Fitting a minibinder to a GST C-terminal domain

How does a small helical protein hold on to a surface that mixes oil and charge? The target, a GST C-terminal domain-containing protein from Spirurina, offers aromatic and aliphatic side chains interspersed with acids, bases and amides. Covering the oily groups pays, but polar groups stripped of water need new partners.

The target sequence is: MPYGQLPVLDVNGLLGADEWEAAKIDELIMGLEDLMQKLSPWIHEQNDTKKIEMFKKLMEEEISPFLQRYEKFLANSGTGYFVGNKLSVADLAVFNMLQFFDGKLMPGHLKKYPGLDEFVAKIGQLPKIKAWIQKRPKTNF

The 90-residue starting binder is: MSKEEKLLKAFYEFMKDQIMNLVIMKDESPLEELLRILGYIEQPIVKFFNAIIEGSKDPKIRKLARKYLKKLLKRAEEIKEDLEEEAEEQ

A model of the two together, with the target as the first chain:
Amino acid sequence: MPYGQLPVLDVNGLLGADEWEAAKIDELIMGLEDLMQKLSPWIHEQNDTKKIEMFKKLMEEEISPFLQRYEKFLANSGTGYFVGNKLSVADLAVFNMLQFFDGKLMPGHLKKYPGLDEFVAKIGQLPKIKAWIQKRPKTNF
Amino acid sequence: MSKEEKLLKAFYEFMKDQIMNLVIMKDESPLEELLRILGYIEQPIVKFFNAIIEGSKDPKIRKLARKYLKKLLKRAEEIKEDLEEEAEEQ
């Protein structure tokens, strides 16, 4: 079929099963990057009062809407993975950010998003991931 | 350490975990995919730390951000070299 198919790469790993899935993975990663960029002014703000106000604004305008969108993305996938029916780099990236948010930055906040909360638990039980979490240094705030 | 330094360290550890997740899952992907994923991980790291370096008025924070960026990129380069060597030996 010279015009009905895209070239098929024999790539079966963390980048998805086809170009469609790879594009969805890229969109999810870009969303994570966009959120992270918005946190940087808050991170280096030295005035305690300003820092508190900046974080309240970040929560309301950026973090909560991000979590709502990704909760819906996960629900809409219907598979327990963000893209397709197997693990991809999008799952690993989102897992790492959510674990950081819920474990360090905003403890317990993920309970408001039961799909994401369940997702973090599921990915965290993968044997290699679980072993790394148990060995890595813990950071206190 | 100041509150800003502690927070920056926490983000450094988070980004180190992004890189380490790739390493511990490397058997799930062929080399070409792993190299592309490494690029996906590196781009936001560079943008994030450059934003801190360019935006912070505190020389200690800028110096620390440069240090963390250098350490993360060095780790990523080491992983890339290891992956390429492994592929050539096969």

Every structure and every effect on binding described here comes from computation, with nothing measured at the bench. Each candidate carries swaps in the binder and is compared with the template, the best design so far, which stays in place unless a candidate beats it.

1. Does the binder hold the target better with Ala10 to Lys and Phe14 to Asp? No, it is predicted to do far worse, with no reliable placement on the target. In the template, Ala10 lies against target Phe100 and Phe141, while Phe14 nestles among target Met36, Asn96, Met97 and Phe100. Putting charges into this largely oily patch is probably costly, though either swap could be responsible.

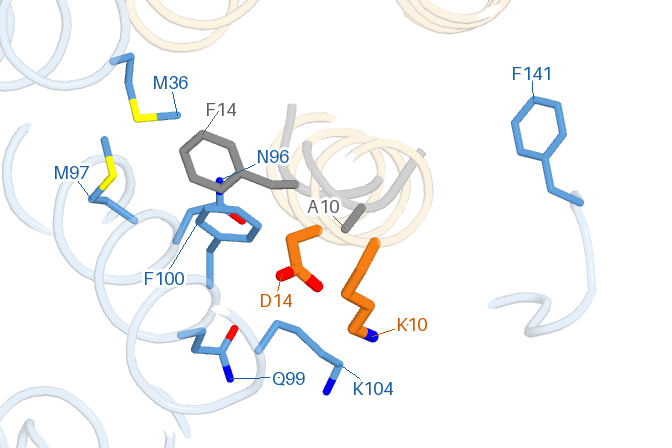
Phe14 to Asp and Ala10 to Lys near target Met36, Met97, Phe100 and Phe141, with old side chains gray, new ones orange and target residues blue. Dashes in these pictures mark polar contacts in a single prediction; some don't hold up in repeat predictions, and the text doesn't count them.

2. Do Ala10 to Ser and Glu33 to Lys do anything to binding at all? Yes, they greatly weaken predicted binding, and the binder docks differently. Ser10 leaves the target's phenylalanines to hydrogen-bond with target Asp26 and touch Ile29. Binder Glu33 bonds to the backbone of target Gly13 and Leu14, whereas Lys33 finds no lasting partner. A new hydrogen bond can evidently accompany a much poorer fit.

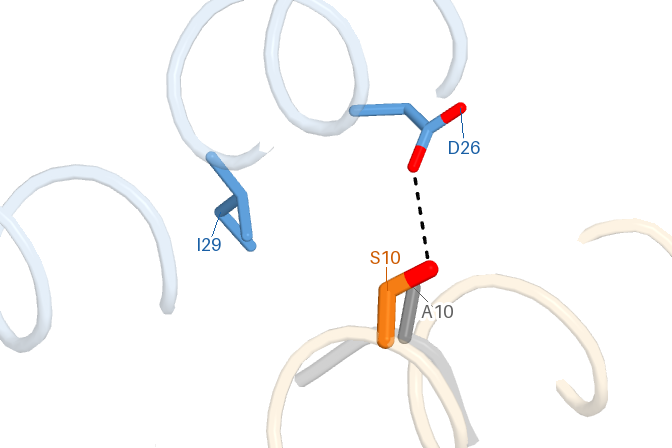
Ala10 to Ser near target Asp26 and Ile29, with the old binder laid onto the new pose.

3. What do Phe14 to Ile and Asp17 to Leu do to binding? They severely impair it in the model, leaving the docking uncertain. Isoleucine stays hydrophobic but lacks the broad ring that reaches target Met36, Met97 and Phe100. Leucine cannot reproduce Asp17's salt bridge to target Arg136. Either loss might account for the result.

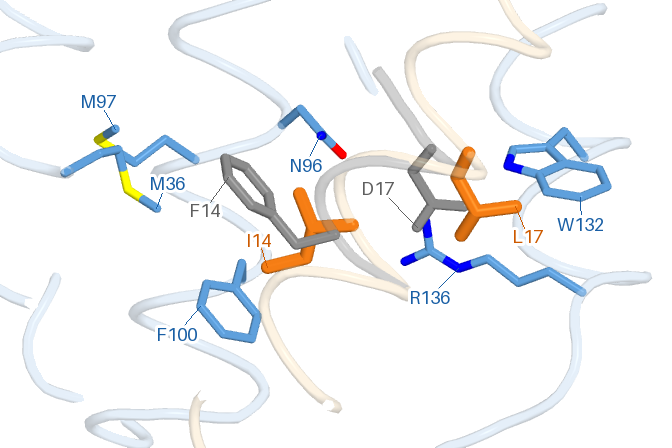
Phe14 to Ile and Asp17 to Leu near target Met36, Phe100 and Arg136, with the candidate laid onto the template's pose.

4. Is binding better with Ala51 to Thr and Gly55 to His? No, it is computed to be far worse. Ala51 only grazes target Gln37 and Ser40, and Thr51 adds a hydrogen bond to Gln37. His55, like the glycine, merely brushes target His44. Binder Ile52 loses target Ser40, but these modest changes do not explain so large a drop.

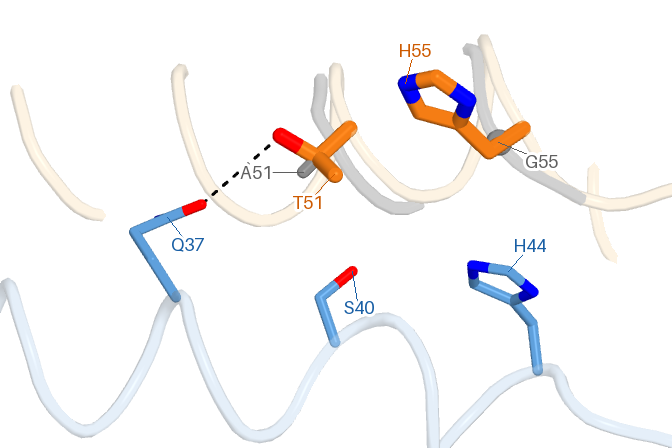
Ala51 to Thr and Gly55 to His beside target Gln37, Ser40 and His44.

5. Do Leu7 to Lys and Glu33 to Asp make any difference? Yes, predicted binding falls sharply, and no dependable complex emerges. Leu7 rests against target Trp42, Ile43 and Phe141, and a lysine there would bring positive charge near target Lys51. Aspartate keeps Glu33's charge but may be too short to reach the target backbone.

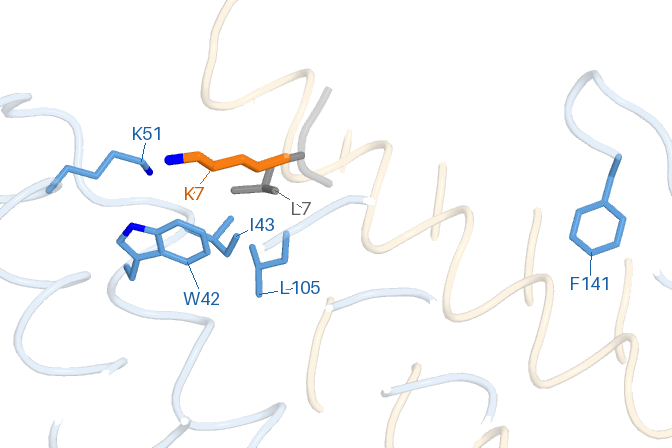
Leu7 to Lys near target Trp42, Ile43, Lys51 and Phe141.

6. How do Lys3 to Asn and Phe48 to Val affect binding? They are expected to impair it badly, and the binder's position becomes doubtful. Asparagine gives up the charge behind Lys3's salt bridge to target Asp48. Valine, much smaller and less comfortable in a helix, probably cannot cover target Met36 and Ile43 as Phe48 does.

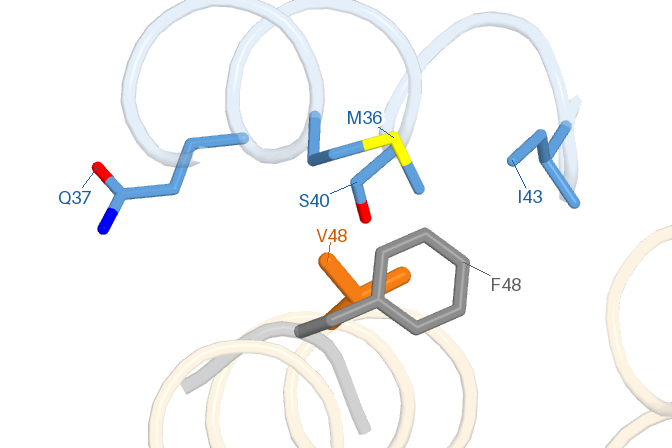
Phe48 to Val near target Met36, Gln37, Ser40 and Ile43.

7. Does the binder do better with Met20 to Tyr and Glu33 to Ile? No, it is predicted to do much worse, without a convincing bound arrangement. Flexible Met20 leans on target Trp132, where a rigid ring may fit poorly. Isoleucine cannot make Glu33's side-chain hydrogen bonds. Each Glu33 replacement has come with another swap, so its own importance remains open.

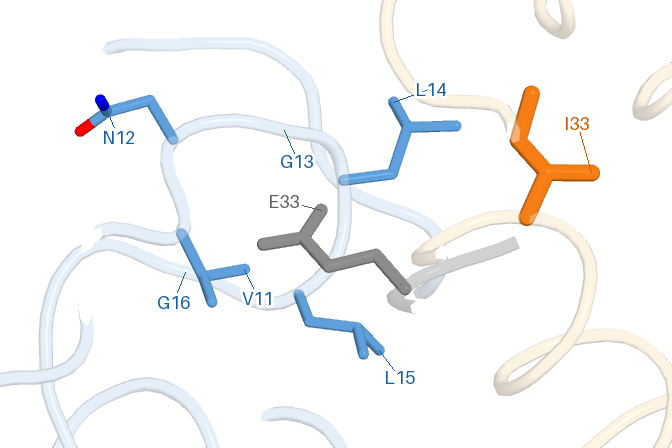
Glu33 to Ile near target Val11, Gly13, Leu14 and Leu15, with the candidate laid onto the template's pose.

8. Do Phe11 to Tyr and Gln18 to Lys change anything? Yes, they weaken modelled binding drastically, and the binder cannot be placed with confidence. Phe11 sits among target Met36, Leu39, Trp42, Ile43, Phe100 and Leu105, a greasy pocket where an added hydroxyl could go unpartnered. Lys18 also introduces a charge where neutral glutamine meets target Asn96.

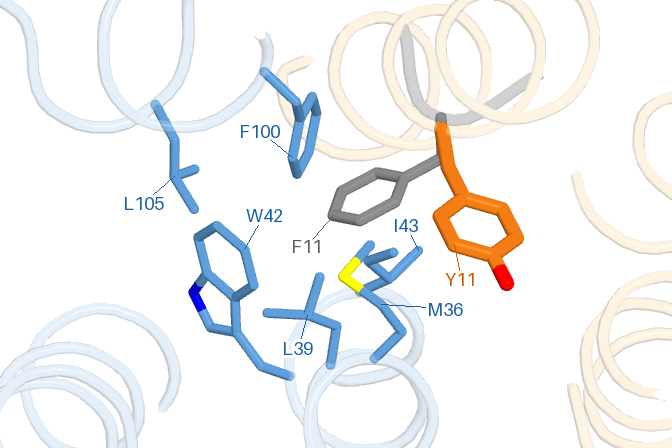
Phe11 to Tyr among target Met36, Leu39, Trp42, Ile43, Phe100 and Leu105.

9. What do Tyr40 to Ile and Ala51 to Asn do to binding? They enhance predicted binding, and this candidate becomes the template. Tyr40 contacts target Leu15, whereas Ile40 settles against target Ile29. Asn51 turns a glancing contact into a hydrogen bond with target Gln37, and binder Gln18 gains one to target Asn96. The second helix may be better seated, but Thr51 also bonds to Gln37 in a much poorer candidate, so that bond guarantees nothing.

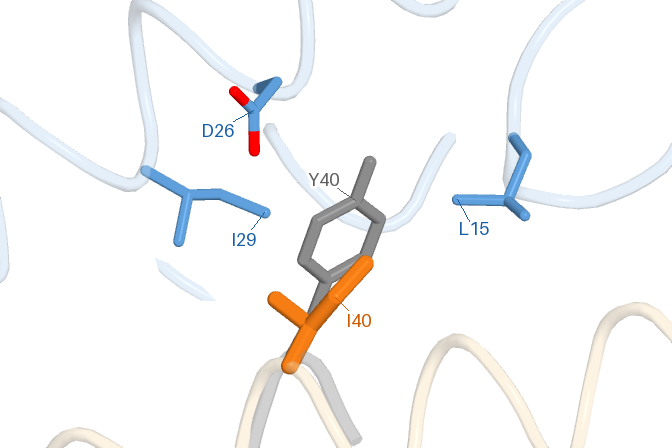
Tyr40 to Ile near target Leu15, Asp26 and Ile29.

10. Is binding better with Leu7 to Glu and Ile40 to Asn? No, it is computed to be about the same. Glu7 keeps contact with target Trp42, drops Ile43 and forms a salt bridge to target Lys51. Asn40 abandons target Ile29 and only skims Asp26. Gain and loss may cancel, and neither swap is kept.

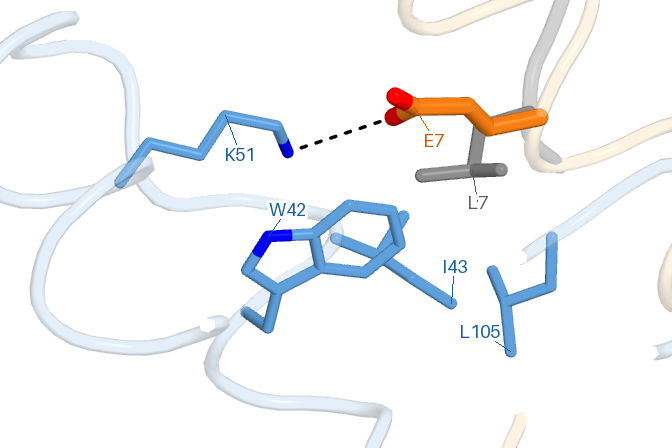
Leu7 to Glu near target Trp42, Ile43 and Lys51.

11. Do Leu7 to Gln and Glu88 to Ala have any effect? Yes, they strengthen predicted binding, and both enter the template. Gln7 lies against target Trp42 and Phe141 while hydrogen-bonding to target Lys51, which leucine cannot do. Binder Leu8 takes up the contact with target Ile43, and binder Gln18 adds a bond to target Glu33. Binder position 88 has no consistent target contact either way, so Gln7 is the likelier contributor, though it is not tested alone.

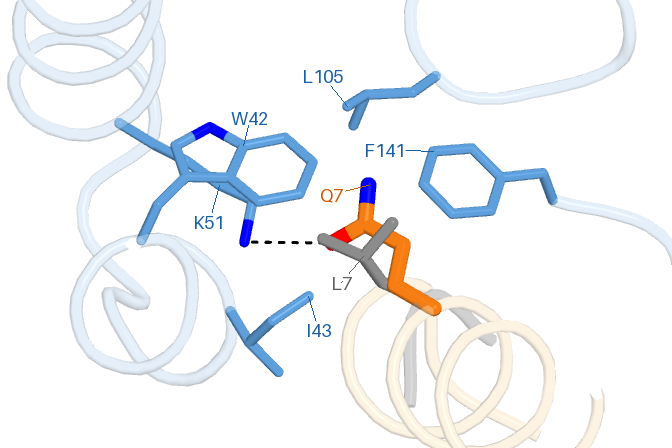
Leu7 to Gln near target Trp42, Ile43, Lys51 and Phe141.

12. What do Lys9 to Glu and Phe49 to Met do? They leave modelled binding essentially unchanged, so the template stands. Binder position 9 touches target Thr139 with either charge, suggesting that its sign matters little there. Neither residue at binder position 49 engages the target steadily.

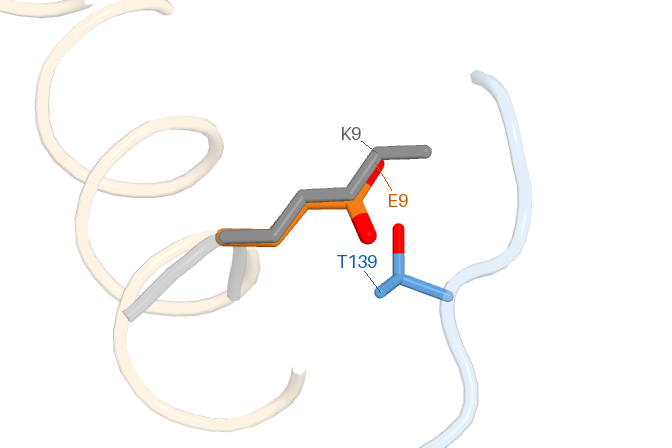
Lys9 to Glu beside target Thr139.

13. Does the binder hold on better with Gln18 to Met and Glu28 to Asp? No, it is predicted to do worse. Gln18 hydrogen-bonds to target Glu33 and Asn96, while methionine, similar in size but lacking the amide, hardly reaches Asn96. Binder Phe11 also loses target Met36 and Trp42. Binder position 28 makes only faint contacts before and after, so the missing amide is the more plausible cause.

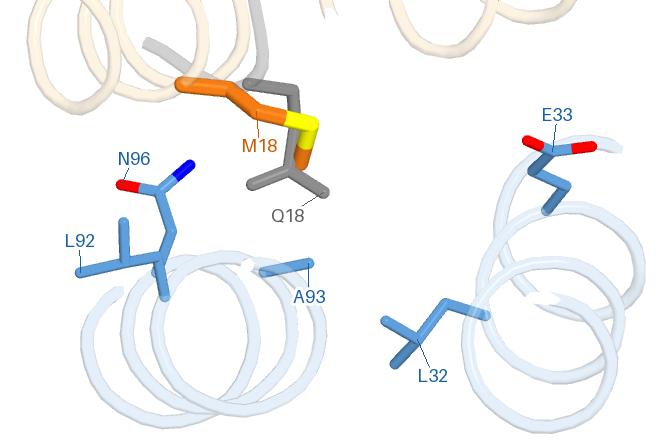
Gln18 to Met near target Glu33, Ala93 and Asn96.

14. Do Gln7 to Pro and Asn51 to Tyr alter binding? Yes, they are expected to weaken it greatly, and no trustworthy docking remains. Proline tends to disrupt a helix and cannot make Gln7's bond to target Lys51. Asn51, which in this template bonds to target Ser40, gives way to a ring that may be too bulky for the gap.

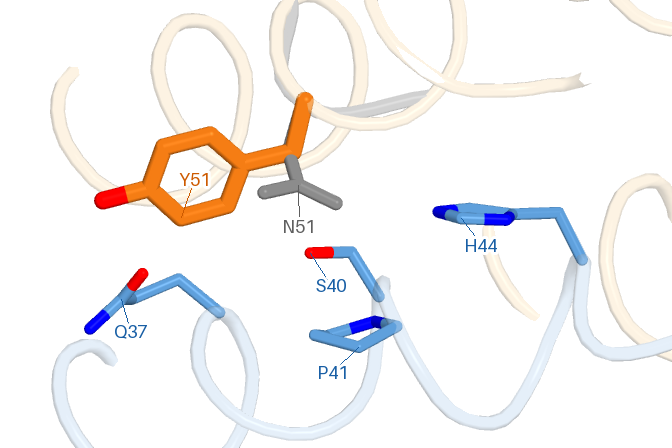
Asn51 to Tyr near target Gln37, Ser40 and His44, with the candidate laid onto the template's pose.

15. How do Asn21 to Ala and Ile61 to Leu affect binding? They leave the prediction about where it is. Ala21 touches target Leu92 just as asparagine does, suggesting that this amide is dispensable. Leu61 reaches target His44, where Ile61 has no regular contact, but the candidate gains no advantage and is set aside.

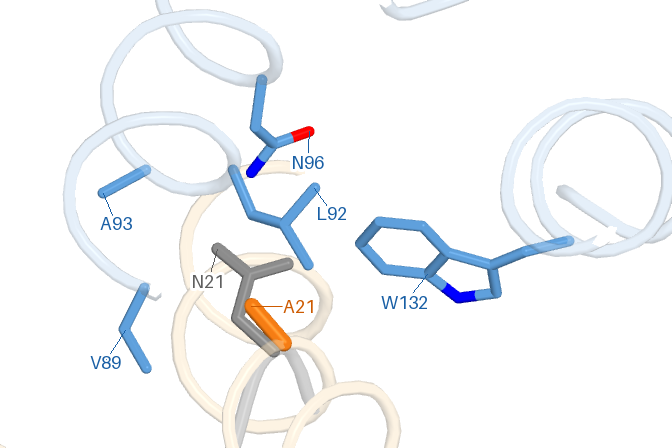
Asn21 to Ala near target Val89, Leu92 and Asn96.

16. Is binding better with Pro44 to His and Ile61 to Gln? No, it is modelled as roughly equal, and neither swap stays. Binder His44 keeps the proline's contacts with target Glu33 and Gln37 and adds a hydrogen bond to target Asp34. Gln61 bonds to the backbone of target Ile43. Meanwhile binder Leu8, Ile40 and Ile41 lose contacts, perhaps offsetting the new bonds.

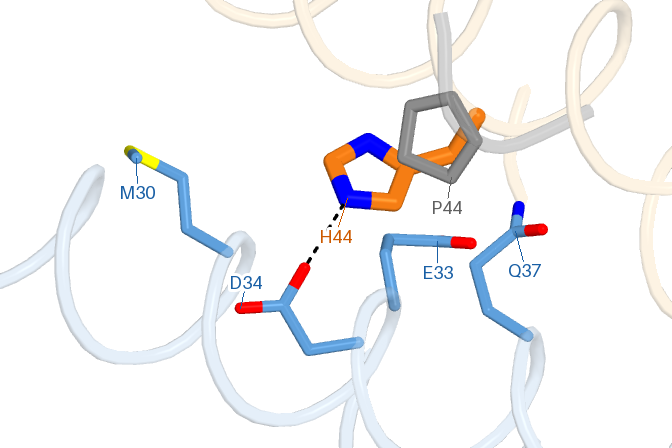
Pro44 to His near target Glu33, Asp34 and Gln37.

17. Do Gln7 to Leu and Asn51 to Ala do anything? Yes, they weaken predicted binding, and the binder shifts. Both restore starting residues: Leu7 returns to target Trp42 and Ile43 without the bond to target Lys51, and Ala51 cannot bond to target Ser40. Since Ile40 and Ala88 remain, this supports the value of the two amides together, without separating them.

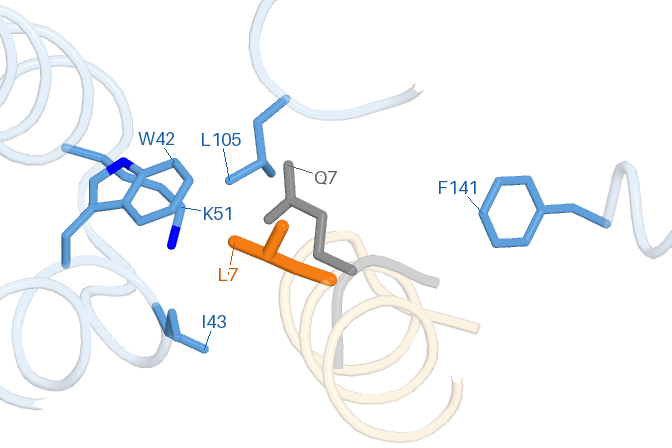
Gln7 to Leu near target Trp42, Ile43, Lys51 and Phe141.

18. What do Asn51 to Leu and Ser56 to His do to binding? They impair it heavily in the model, and the binder slides out of position. Leu51 resembles asparagine in size but forfeits the bond to target Ser40, which it only grazes. His56 keeps serine's contact with target His44, adds a bond to that residue's backbone and reaches target Gln46. The lost amide or the added bulk may displace the binder, whose Gln18 loses its bond to target Glu33.

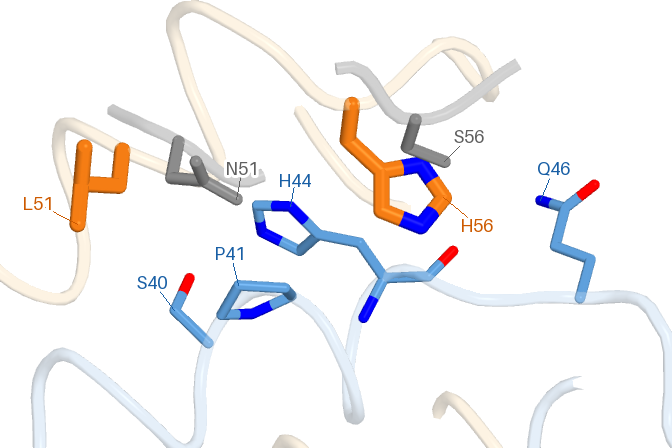
Asn51 to Leu and Ser56 to His near target Ser40, His44 and Gln46.

19. Does the binder do better with Phe11 to Val and Leu22 to Lys? No, it is predicted to do far worse, with no credible bound position. Valine would probably leave much of the pocket around target Met36, Leu39, Trp42 and Phe100 empty. Leu22 only skims target Val89, making the lost ring the stronger suspect, although the added charge may contribute.

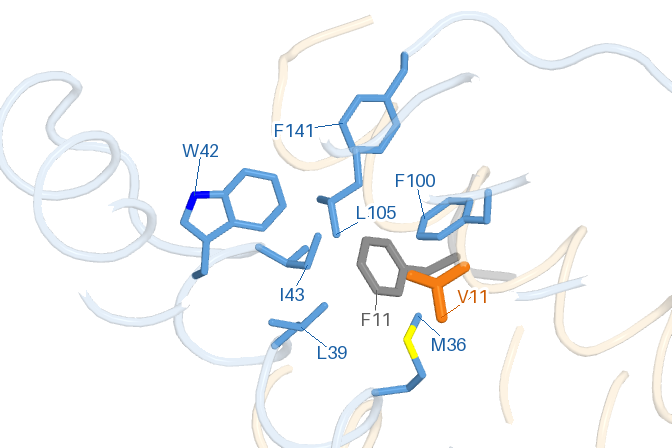
Phe11 to Val among target Met36, Leu39, Trp42 and Phe100, with the candidate laid onto the template's pose.

The best design overall is candidate 11, which carries Leu7 to Gln, Tyr40 to Ile, Ala51 to Asn and Glu88 to Ala. It has a confidently modelled interface and is predicted to bind better than the starting binder.

Its sequence is: MSKEEKQLKAFYEFMKDQIMNLVIMKDESPLEELLRILGIIEQPIVKFFNNIIEGSKDPKIRKLARKYLKKLLKRAEEIKEDLEEEAAEQ

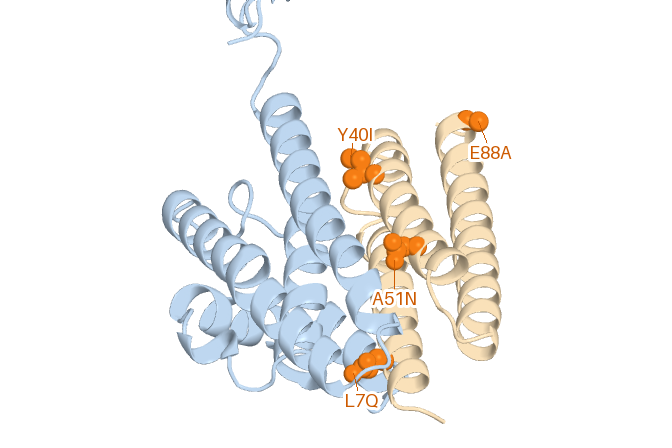
The whole final complex, with the target pale blue, the binder pale orange and side chains that differ from the start as orange spheres.

So what does this target want? With the caution that every swap is tested in a pair, the predictions favor an aromatic core: binder Phe11 and Phe14 in the oily patch around target Met36 and Phe100, small Ala10 alongside, and Phe48 over target Ile43. Hydrophobic side chains extend the contact, with binder Met20 and Ile24 at target Trp132, and Ile40 at target Ile29.

Around that core, the predictions favor polar groups with specific partners. Binder Gln7 pairs with target Lys51, binder Gln18 with target Glu33 and Asn96, binder Asn51 with target Ser40, and binder Asp17 with target Arg136. Binder positions 9, 21, 44, 49 and 61 appear more forgiving.

The predictions argue against shrinking the core phenylalanines or making them polar, placing lysine or proline at binder position 7, and trading the amides at binder positions 18 and 51 for greasy side chains. An extra hydrogen bond appears worthwhile only when the surrounding fit survives.